Nanobody mutations against a bacterial DUF3892 domain-containing protein

The target is a bacterial DUF3892 domain-containing protein, or possibly one domain of it: MAKIQKISLPNGETVEAEDIEITQTSEHWNQYLLEDGSLIKVKLVASKIVRVLDRYDHAGNPIYLVNSSNVIAVDSPDHLKRK

The starting nanobody, numbered sequentially along its chain like the target: QVQLVESGGGLVQAGDSLRLSCAASGRTSSIEAMAWFRQAPGKEREFVAAIKWSSGTTYYADSVRGRFTISKDNAKNTVNLRMNSLKSEDTAIYYCAASNDNDWWVNTNDDEWDYWGQGTQVTVSS

Co-folded model of the target and the binder:
């Protein structure tokens, strides 16, 4: 049985939520080629998802809070790298 | 291991102000948030306020919003709680807590916090 968490939000609201385990992921690198020839890759990674109890959007879906971060990789031309 | 030490507690009269401080030491680089909880006699320990270390975002229980202010001093690894307009209901042992949890929200359940101080008594007389 998932643990019910009491969560305080930056807007001052307090909600009760259930930690929902991520069972599958499909993560993709977004690639950005810069004018200097460098390729920047960015991937968004979700680390925790909680479902807010008894709260729903206008379409009737439950409200979720998602904690995420960006992972960045850089591939630069040799002439830009530190010797 | 992180050690937390509270200070600044005492006996005051209703309407007074008081400032609590919590100093963190040890392996403090893992700390993502710090908070104050309090426990009145015969009651469960309850959330008071928290601050995210990196962003400085603050969180308050409804019972203290507008009267208490949490702040941090990065150079000293300390968090402070300024308590204004104190009431007899604020009488409690105040505990400093710290967490490694990097969520953008704050969990107010006390069993979700990793490190705890020993507490400092605040007594508000009428």

Every structure and effect described here is a prediction, and none rests on a binding measurement.

Round 1 gives the nanobody Thr57Tyr, Tyr59Arg, Asp103Asn and Asn107Pro, and predicted affinity is far lower. In CDR2, Thr57 originally rests against target Pro10, and Tyr59 covers target Ser8, Leu9 and Pro10. In CDR3, Asp103 forms a salt bridge with target Lys48 and a hydrogen bond with target Asn67, while Asn107 hydrogen-bonds to target Gln5. The variant cannot be placed reliably, so its contacts are unknown, though the lost charge or a backbone-restricting proline could contribute. The starting sequence remains the working design.

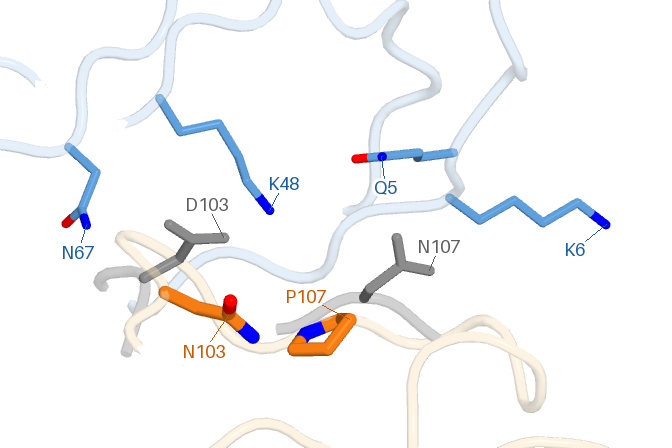
Asp103Asn and Asn107Pro overlaid on the earlier pose, with old side chains gray, new ones orange, and target Gln5, Lys6, Lys48 and Asn67 blue. Throughout, dashed lines are the polar contacts of just the one model drawn; a bond that most other predictions lack is treated as absent in the text.

Round 2 makes Val106Leu, Asn107Ile, Thr108Gly and Asn109Glu, and computed binding goes down sharply. This part of CDR3 runs along a target strand, with the backbones of Val106 and Thr108 hydrogen-bonded to those of target Ser8 and Lys6. Asn109 also bonds to that lysine's backbone. No dependable arrangement emerges for the variant. A flexible glycine may loosen the strand pairing, but its effect cannot be separated from the others. The mutations are dropped.

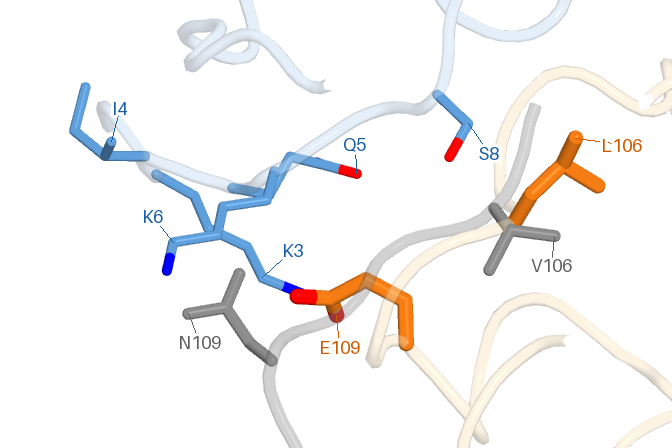
Val106Leu and Asn109Glu beside target Lys3 to Lys6 and Ser8.

Round 3, with Thr108Leu and Asn109Asp, is predicted to boost binding. Leu108 gives up the hydrogen bond from threonine's hydroxyl to the backbone of target Lys6, but keeps the main-chain pairing and now lies against target Lys6, Ile7 and Ser8. Asp109 retains the hydrogen bond that asparagine made. Extra nonpolar contact along the strand is a plausible source of the gain, as is an added negative charge near the target's lysines. Both mutations enter the working design.

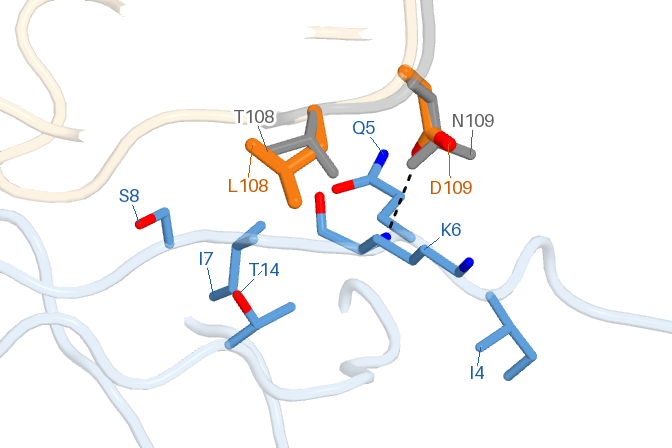
Thr108Leu and Asn109Asp with target Ile4 to Ser8 and Thr14.

In round 4, Tyr59Phe, Asn102Asp, Val106Ile and Leu108Ile yield what is expected to be a stronger binder. Phe59 covers target Ser8 to Pro10 as tyrosine did, so the hydroxyl appears dispensable. In CDR3, Asp102 keeps the hydrogen bond to target Asn67, and Ile106 keeps the backbone pairing with target Ser8. Ile108 stays paired with target Lys6, although its side chain now touches only that residue. These contacts do not explain the gain, but isoleucine's preference for an extended backbone may help. All four are carried forward.

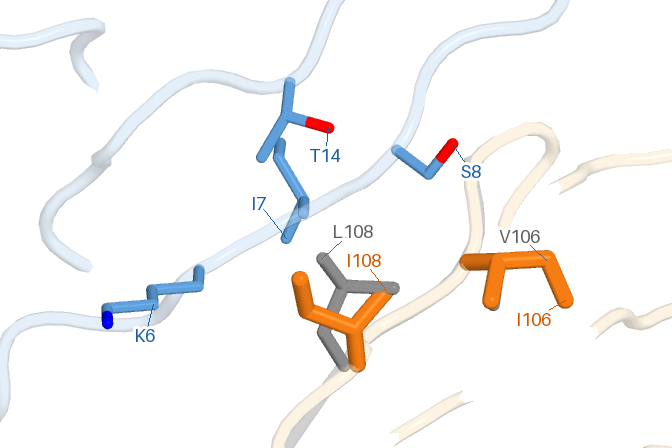
Leu108Ile and Val106Ile with target Lys6, Ile7, Ser8 and Thr14.

With Phe59Tyr, Asp102Val, Asp103Ile and Ile106Val, the round 5 variant is predicted to bind much more weakly. Its position on the target is uncertain. Tyr59 and Val106 both sat in the starting interface, so suspicion falls more on the neighboring aspartates. Valine and isoleucine side chains can neither hydrogen-bond to target Asn67 nor complement the charge of target Lys48. The working design is unchanged.

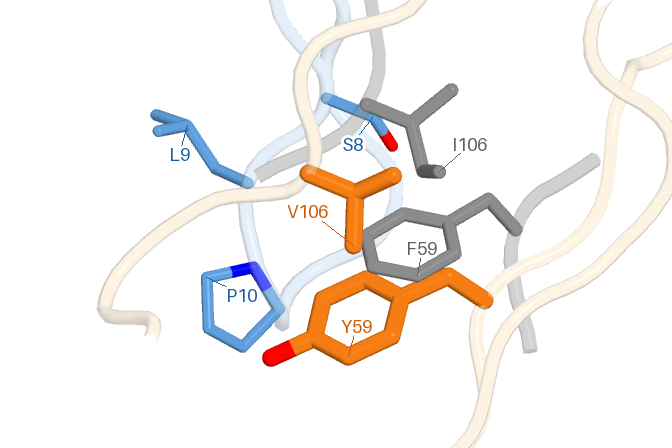
Phe59Tyr and Ile106Val near target Ser8, Leu9 and Pro10.

Predicted affinity is far lower after round 6 introduces Phe59Val, Ile108Thr, Asp109Val and Glu112Ser. Valine is much smaller than the ring covering target Leu9 and Pro10, and at 109 it cannot hydrogen-bond through its side chain. Thr108 restores the starting residue, while Ser112 removes a CDR3 salt bridge to target Lys3. With no trustworthy model of the complex, these losses cannot be weighed against one another. None is kept.

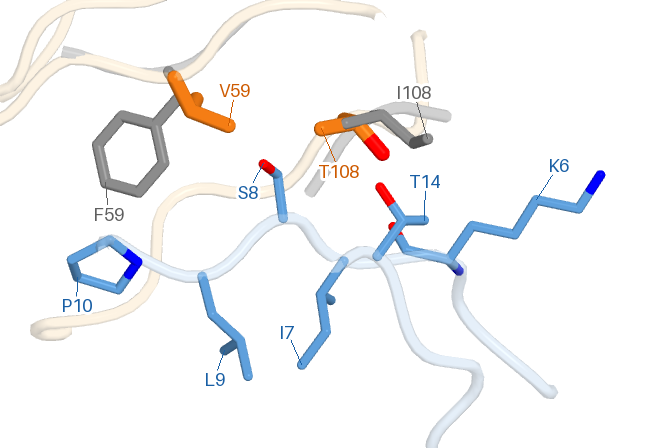
Ile108Thr and Phe59Val overlaid on the earlier pose, with target Lys6 to Pro10 and Thr14.

Round 7 pairs Ile106Met with Asn107Thr, and computed binding goes down steeply. Met106 still pairs with the backbone of target Ser8, but Thr107 only grazes target Gln5 and Lys6, without asparagine's hydrogen bond. The nanobody also shifts, so that Asp102 loses its bond to target Asn67 and Asp103 no longer rests against target Lys48. Changes along the paired strand can apparently disturb contacts earlier in the loop. Ile106 and Asn107 stay.

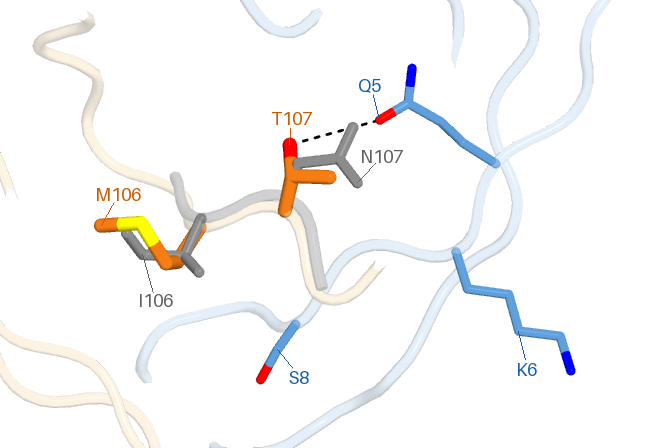
Asn107Thr and Ile106Met with target Gln5, Lys6 and Ser8, the old binder overlaid on the new pose.

The round 8 set of Asp103Asn, Trp104Phe, Ile106Leu and Asn107Ile is predicted to diminish binding greatly. In the working design, Trp104 of CDR3 nestles against target Leu9, Pro10, Leu65 and Asn67 and hydrogen-bonds to the backbone of target Val66. Phenylalanine has a smaller ring and no NH donor, and Asn103 has no charge to offer target Lys48. Either could matter, though the variant's placement is too doubtful to tell. The set is discarded.

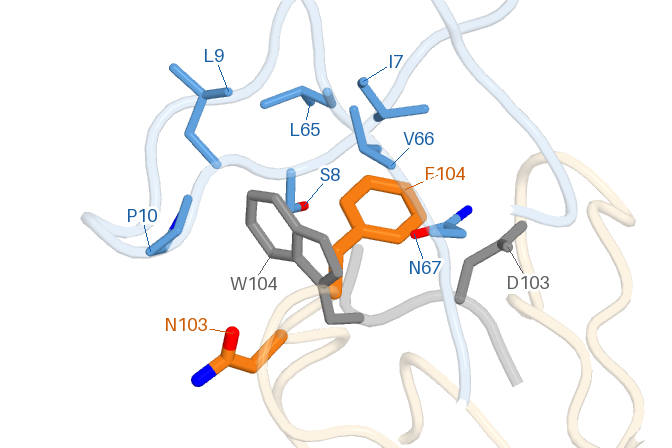
Trp104Phe and Asp103Asn with target Ile7 to Pro10 and Leu65 to Asn67.

Round 9 tries Asp103Pro and Asp109Glu, and the result is expected to be a weaker binder. Pro103 still touches target Asn67 but loses the hydrogen bond to it, along with all contact with target Lys48. Glu109 leans on target Lys6 without bonding to its backbone, perhaps because the side chain is too long. Asn107 settles closer against target Gln5, which seems insufficient to offset the polar losses. Both aspartates are retained.

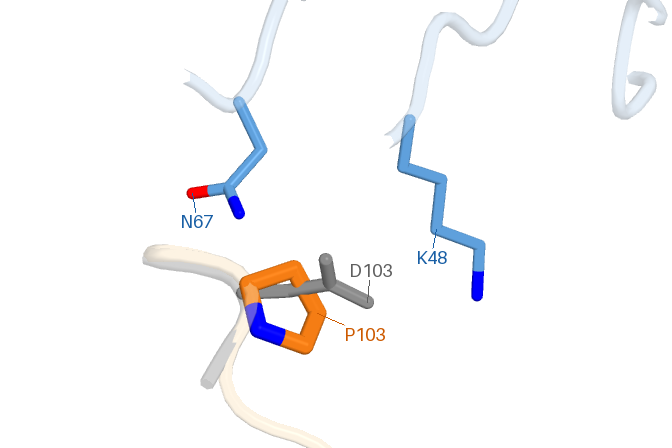
Asp103Pro beside target Lys48 and Asn67.

For round 10, the mutations are Asp103Ser, Trp104Leu, Ile108Leu and Glu112Ile, and predicted affinity is much lower. The model finds no convincing fit. Leu108 was accommodated in round 3, making the other changes likelier causes. They remove the acids facing target Lys48 and Lys3, and replace the broad indole beside target Leu9 and Leu65 with a smaller group that cannot hydrogen-bond. The working design stands.

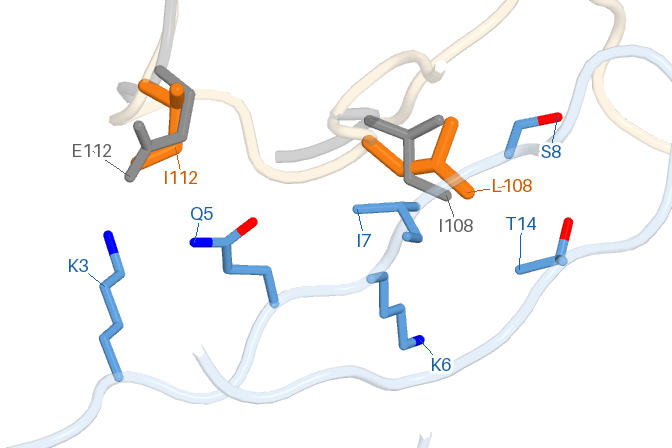
Ile108Leu and Glu112Ile with target Lys3, Gln5 to Ser8 and Thr14.

Computed binding goes down heavily in round 11, which combines Phe59Ser, Asp102Met, Ile106Val and Ile108Asp. Serine offers little cover for target Leu9 and Pro10, and methionine is a poor hydrogen-bond partner for target Asn67. Aspartate, which tends to disfavor strands, replaces a nonpolar residue paired with target Lys6. These explanations are tentative because the binding mode is unresolved, and nothing is adopted.

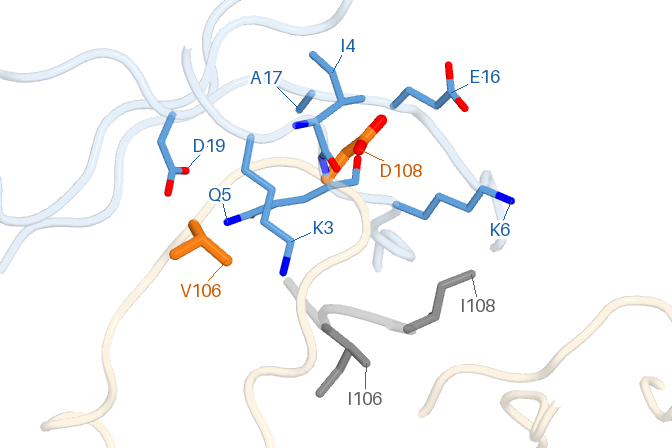
Ile108Asp and Ile106Val overlaid on the earlier pose, with target Lys3 to Lys6, Glu16, Ala17 and Asp19.

Round 12 brings Asp103Ala, Ile106Trp, Asn107Leu and Asp109Arg, a combination predicted to bind far more weakly. Alanine removes the side-chain bonds to target Lys48 and Asn67, and leucine cannot keep the one to target Gln5. Tryptophan adds bulk beside target Ser8, while arginine puts positive charge near target Lys6. Crowding or repulsion is conceivable, but there is no reliable structure to check. The variant is set aside.

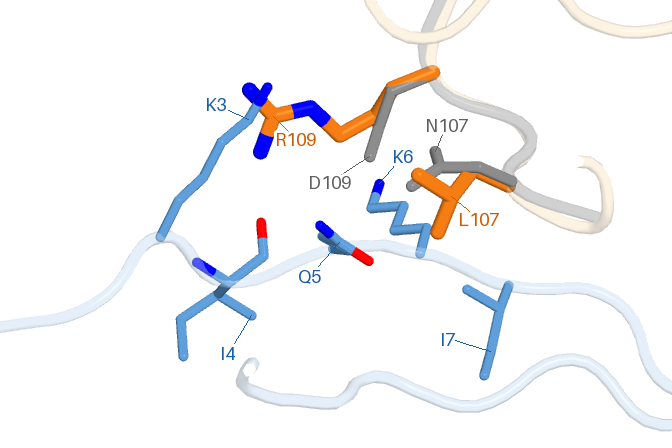
Asp109Arg and Asn107Leu overlaid on the earlier pose, with target Lys3 to Ile7.

Round 13 applies Trp104Lys, Trp105Ser, Asn107Gln and Asp111Glu, and is predicted to diminish binding severely. Trp105 has the widest reach of any CDR3 residue, meeting target Ile7, Lys48, Val50, Leu65, Val66 and Asn67. The changes at 107 and 111 merely lengthen the partners of target Gln5 and Lys3. Although the variant has no clear docking position, stripping both indoles from a largely hydrophobic patch is the likeliest explanation. The tryptophans stay.

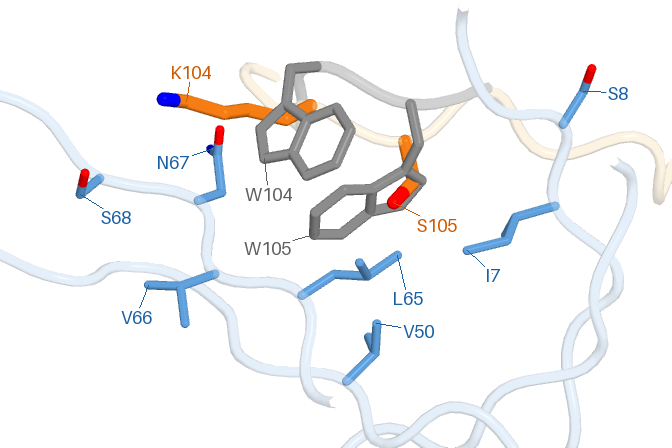
Trp105Ser and Trp104Lys overlaid on the earlier pose, with target Ile7, Ser8, Val50 and Leu65 to Ser68.

A much weaker binder is expected from round 14's Asp103Asn, Ile108Asn, Asp109Trp and Glu112Gln. Together they remove acids near target Lys48, Lys6 and Lys3, make position 108 polar, and put a large ring where aspartate bonded to the target backbone. Poorer charge complementarity may contribute, though the new contacts cannot be determined. None is carried forward.

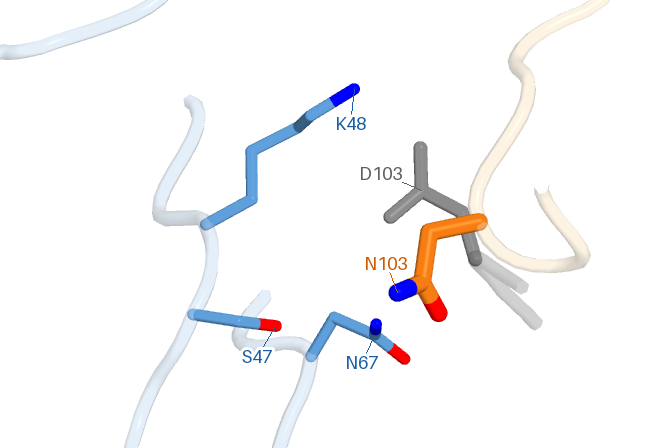
Asp103Asn overlaid on the earlier pose, with target Ser47, Lys48 and Asn67.

Round 15 substitutes Phe59Met, Trp104Tyr, Ile106Lys and Ile108Phe, and predicted affinity is again far lower. Tyrosine is aromatic but may not reproduce the indole's fit or its bond to target Val66. Methionine removes the flat ring over target Pro10, and both isoleucines paired with the target strand give way to differently shaped residues. The complex is too uncertain to single out a cause, and the working design holds.

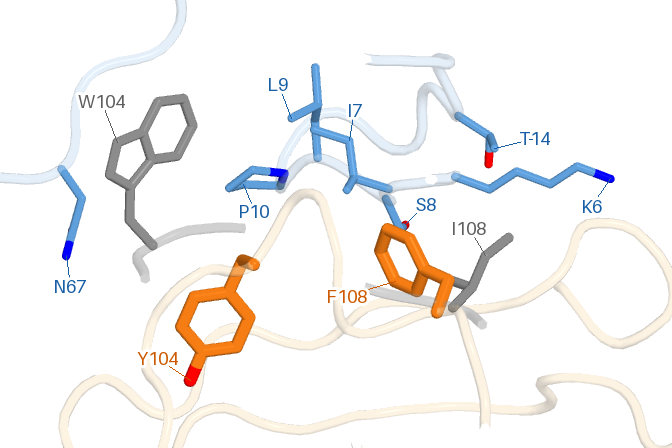
Ile108Phe and Trp104Tyr overlaid on the earlier pose, with target Lys6 to Pro10, Thr14 and Asn67.

With Asn107Thr and Asp109His in round 16, computed binding goes down by a wide margin. Thr107 keeps a hydrogen bond to target Gln5 this time. His109 keeps the bond to the backbone of target Lys6 and lies against target Gln5 and Lys6, while Glu112 also gains contact with that glutamine. The contacts do not account for the drop. The lost negative charge may matter, as may Thr107, which round 7 shares. Neither mutation is kept.

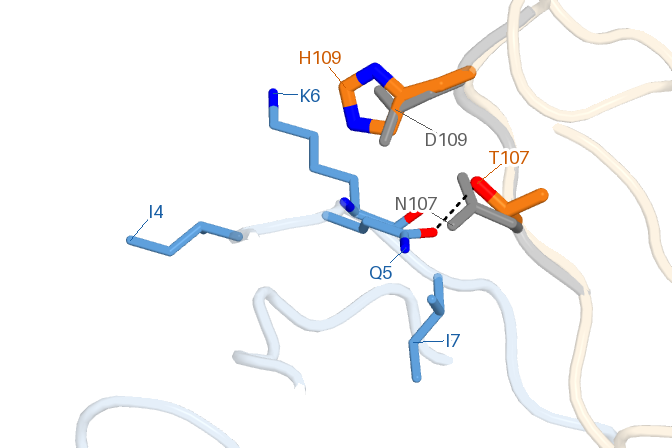
Asp109His and Asn107Thr with target Ile4 to Ile7.

The round 17 variant carries Phe59Leu, Asp103Tyr, Ile108Tyr and Asp109Leu, and is predicted to bind much more weakly. It loses the ring over target Pro10 and the aspartates bonded to target Lys48, Asn67 and Lys6. The tyrosines may also be too bulky for their sites, although no credible bound structure is available to show it. The variant goes no further.

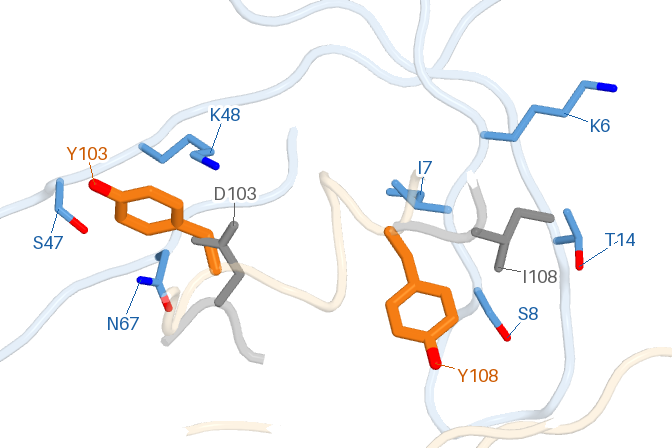
Ile108Tyr and Asp103Tyr overlaid on the earlier pose, with target Lys6 to Ser8, Thr14, Ser47, Lys48 and Asn67.

In round 18, Ile108His and Asp111Arg are predicted to diminish binding sharply. Histidine places a polar ring where isoleucine rested against target Lys6, and arginine reverses the charge that formed a salt bridge with target Lys3. The variant's orientation is undetermined, so poorer fit and repulsion both remain possible. Ile108 and Asp111 are retained.

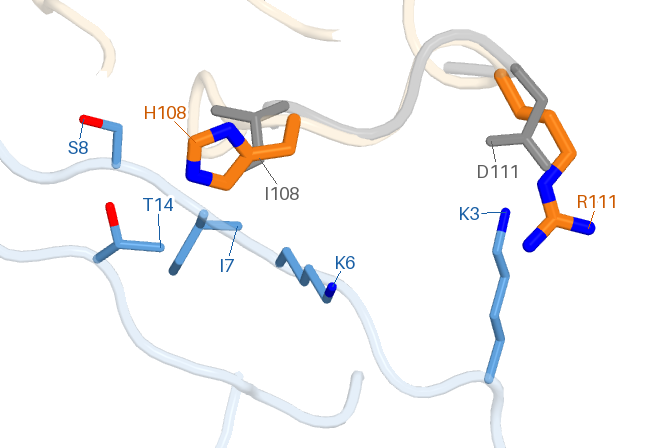
Ile108His and Asp111Arg overlaid on the earlier pose, with target Lys3, Lys6 to Ser8 and Thr14.

Round 19 makes Trp53Arg, Asp103Glu, Asn107Val and Glu112Ser, and predicted affinity is higher. Position 53, in CDR2, has no lasting target contact with either residue. Glu103 lies against target Lys48 and Asn67 without aspartate's salt bridge or hydrogen bond. Val107 trades the hydrogen bond to target Gln5 for close nonpolar contact, and Ser112 gives up the salt bridge to target Lys3 and only brushes that glutamine. Valine's strand preference may help, but the contacts leave the gain unexplained. They do show that these polar bonds are not indispensable. All four mutations join the working design.

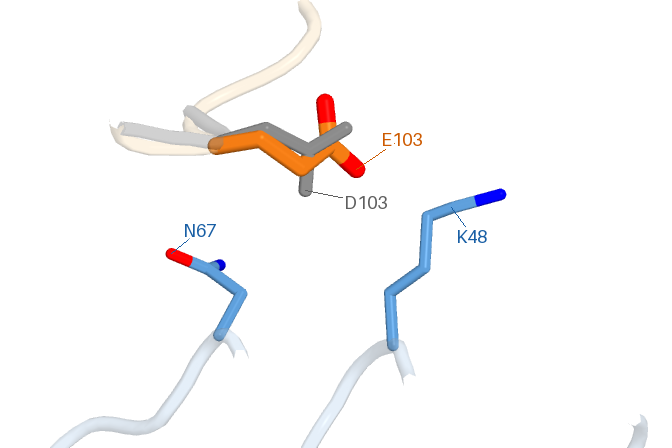
Asp103Glu beside target Lys48 and Asn67.

This design, built from rounds 3, 4 and 19, is the best overall. It is predicted to bind far more tightly than the starting nanobody, with moderate confidence in the modelled interface.

Final sequence: QVQLVESGGGLVQAGDSLRLSCAASGRTSSIEAMAWFRQAPGKEREFVAAIKRSSGTTFYADSVRGRFTISKDNAKNTVNLRMNSLKSEDTAIYYCAASNDDEWWIVIDDDSWDYWGQGTQVTVSS

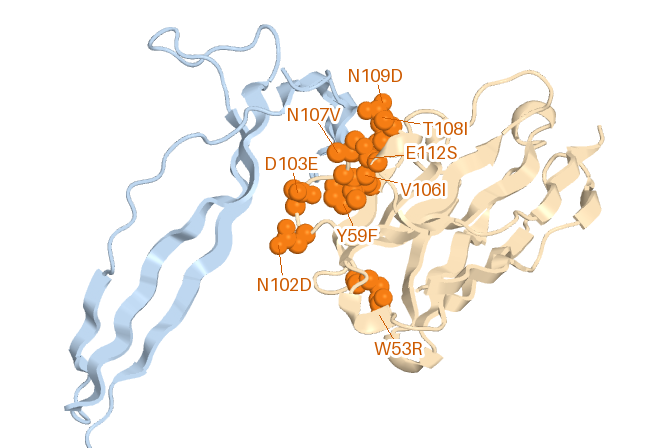
The whole final complex, with the target pale blue, the nanobody pale orange and side chains that differ from the start as orange spheres.

The predictions favor a CDR3 that pairs with the target's Gln5 to Ser8 strand and sets Trp104 and Trp105 against the patch formed by target Ile7, Leu9, Val50 and Leu65. Along the strand, they favor branched nonpolar residues, namely Ile106, Val107 and Ile108. Around this core they favor acids: Asp102 bonded to target Asn67, Glu103 beside target Lys48, and a short Asp109 bonded to the backbone of target Lys6. Outside CDR3, Thr57 and an aromatic ring at 59 cover target Pro10, and framework Arg65 hydrogen-bonds to the backbone of target Gly12. Salt bridges to target Lys3 appear optional, since the final design has none.

The predictions weigh against replacing the tryptophans, removing the acid at 103 or 109, introducing positive charge near the target's lysines, or putting glycine, proline or bulky rings into positions 106 to 109. Every round changes several residues at once, so these preferences are inferences from combinations, and no single mutation's effect is isolated.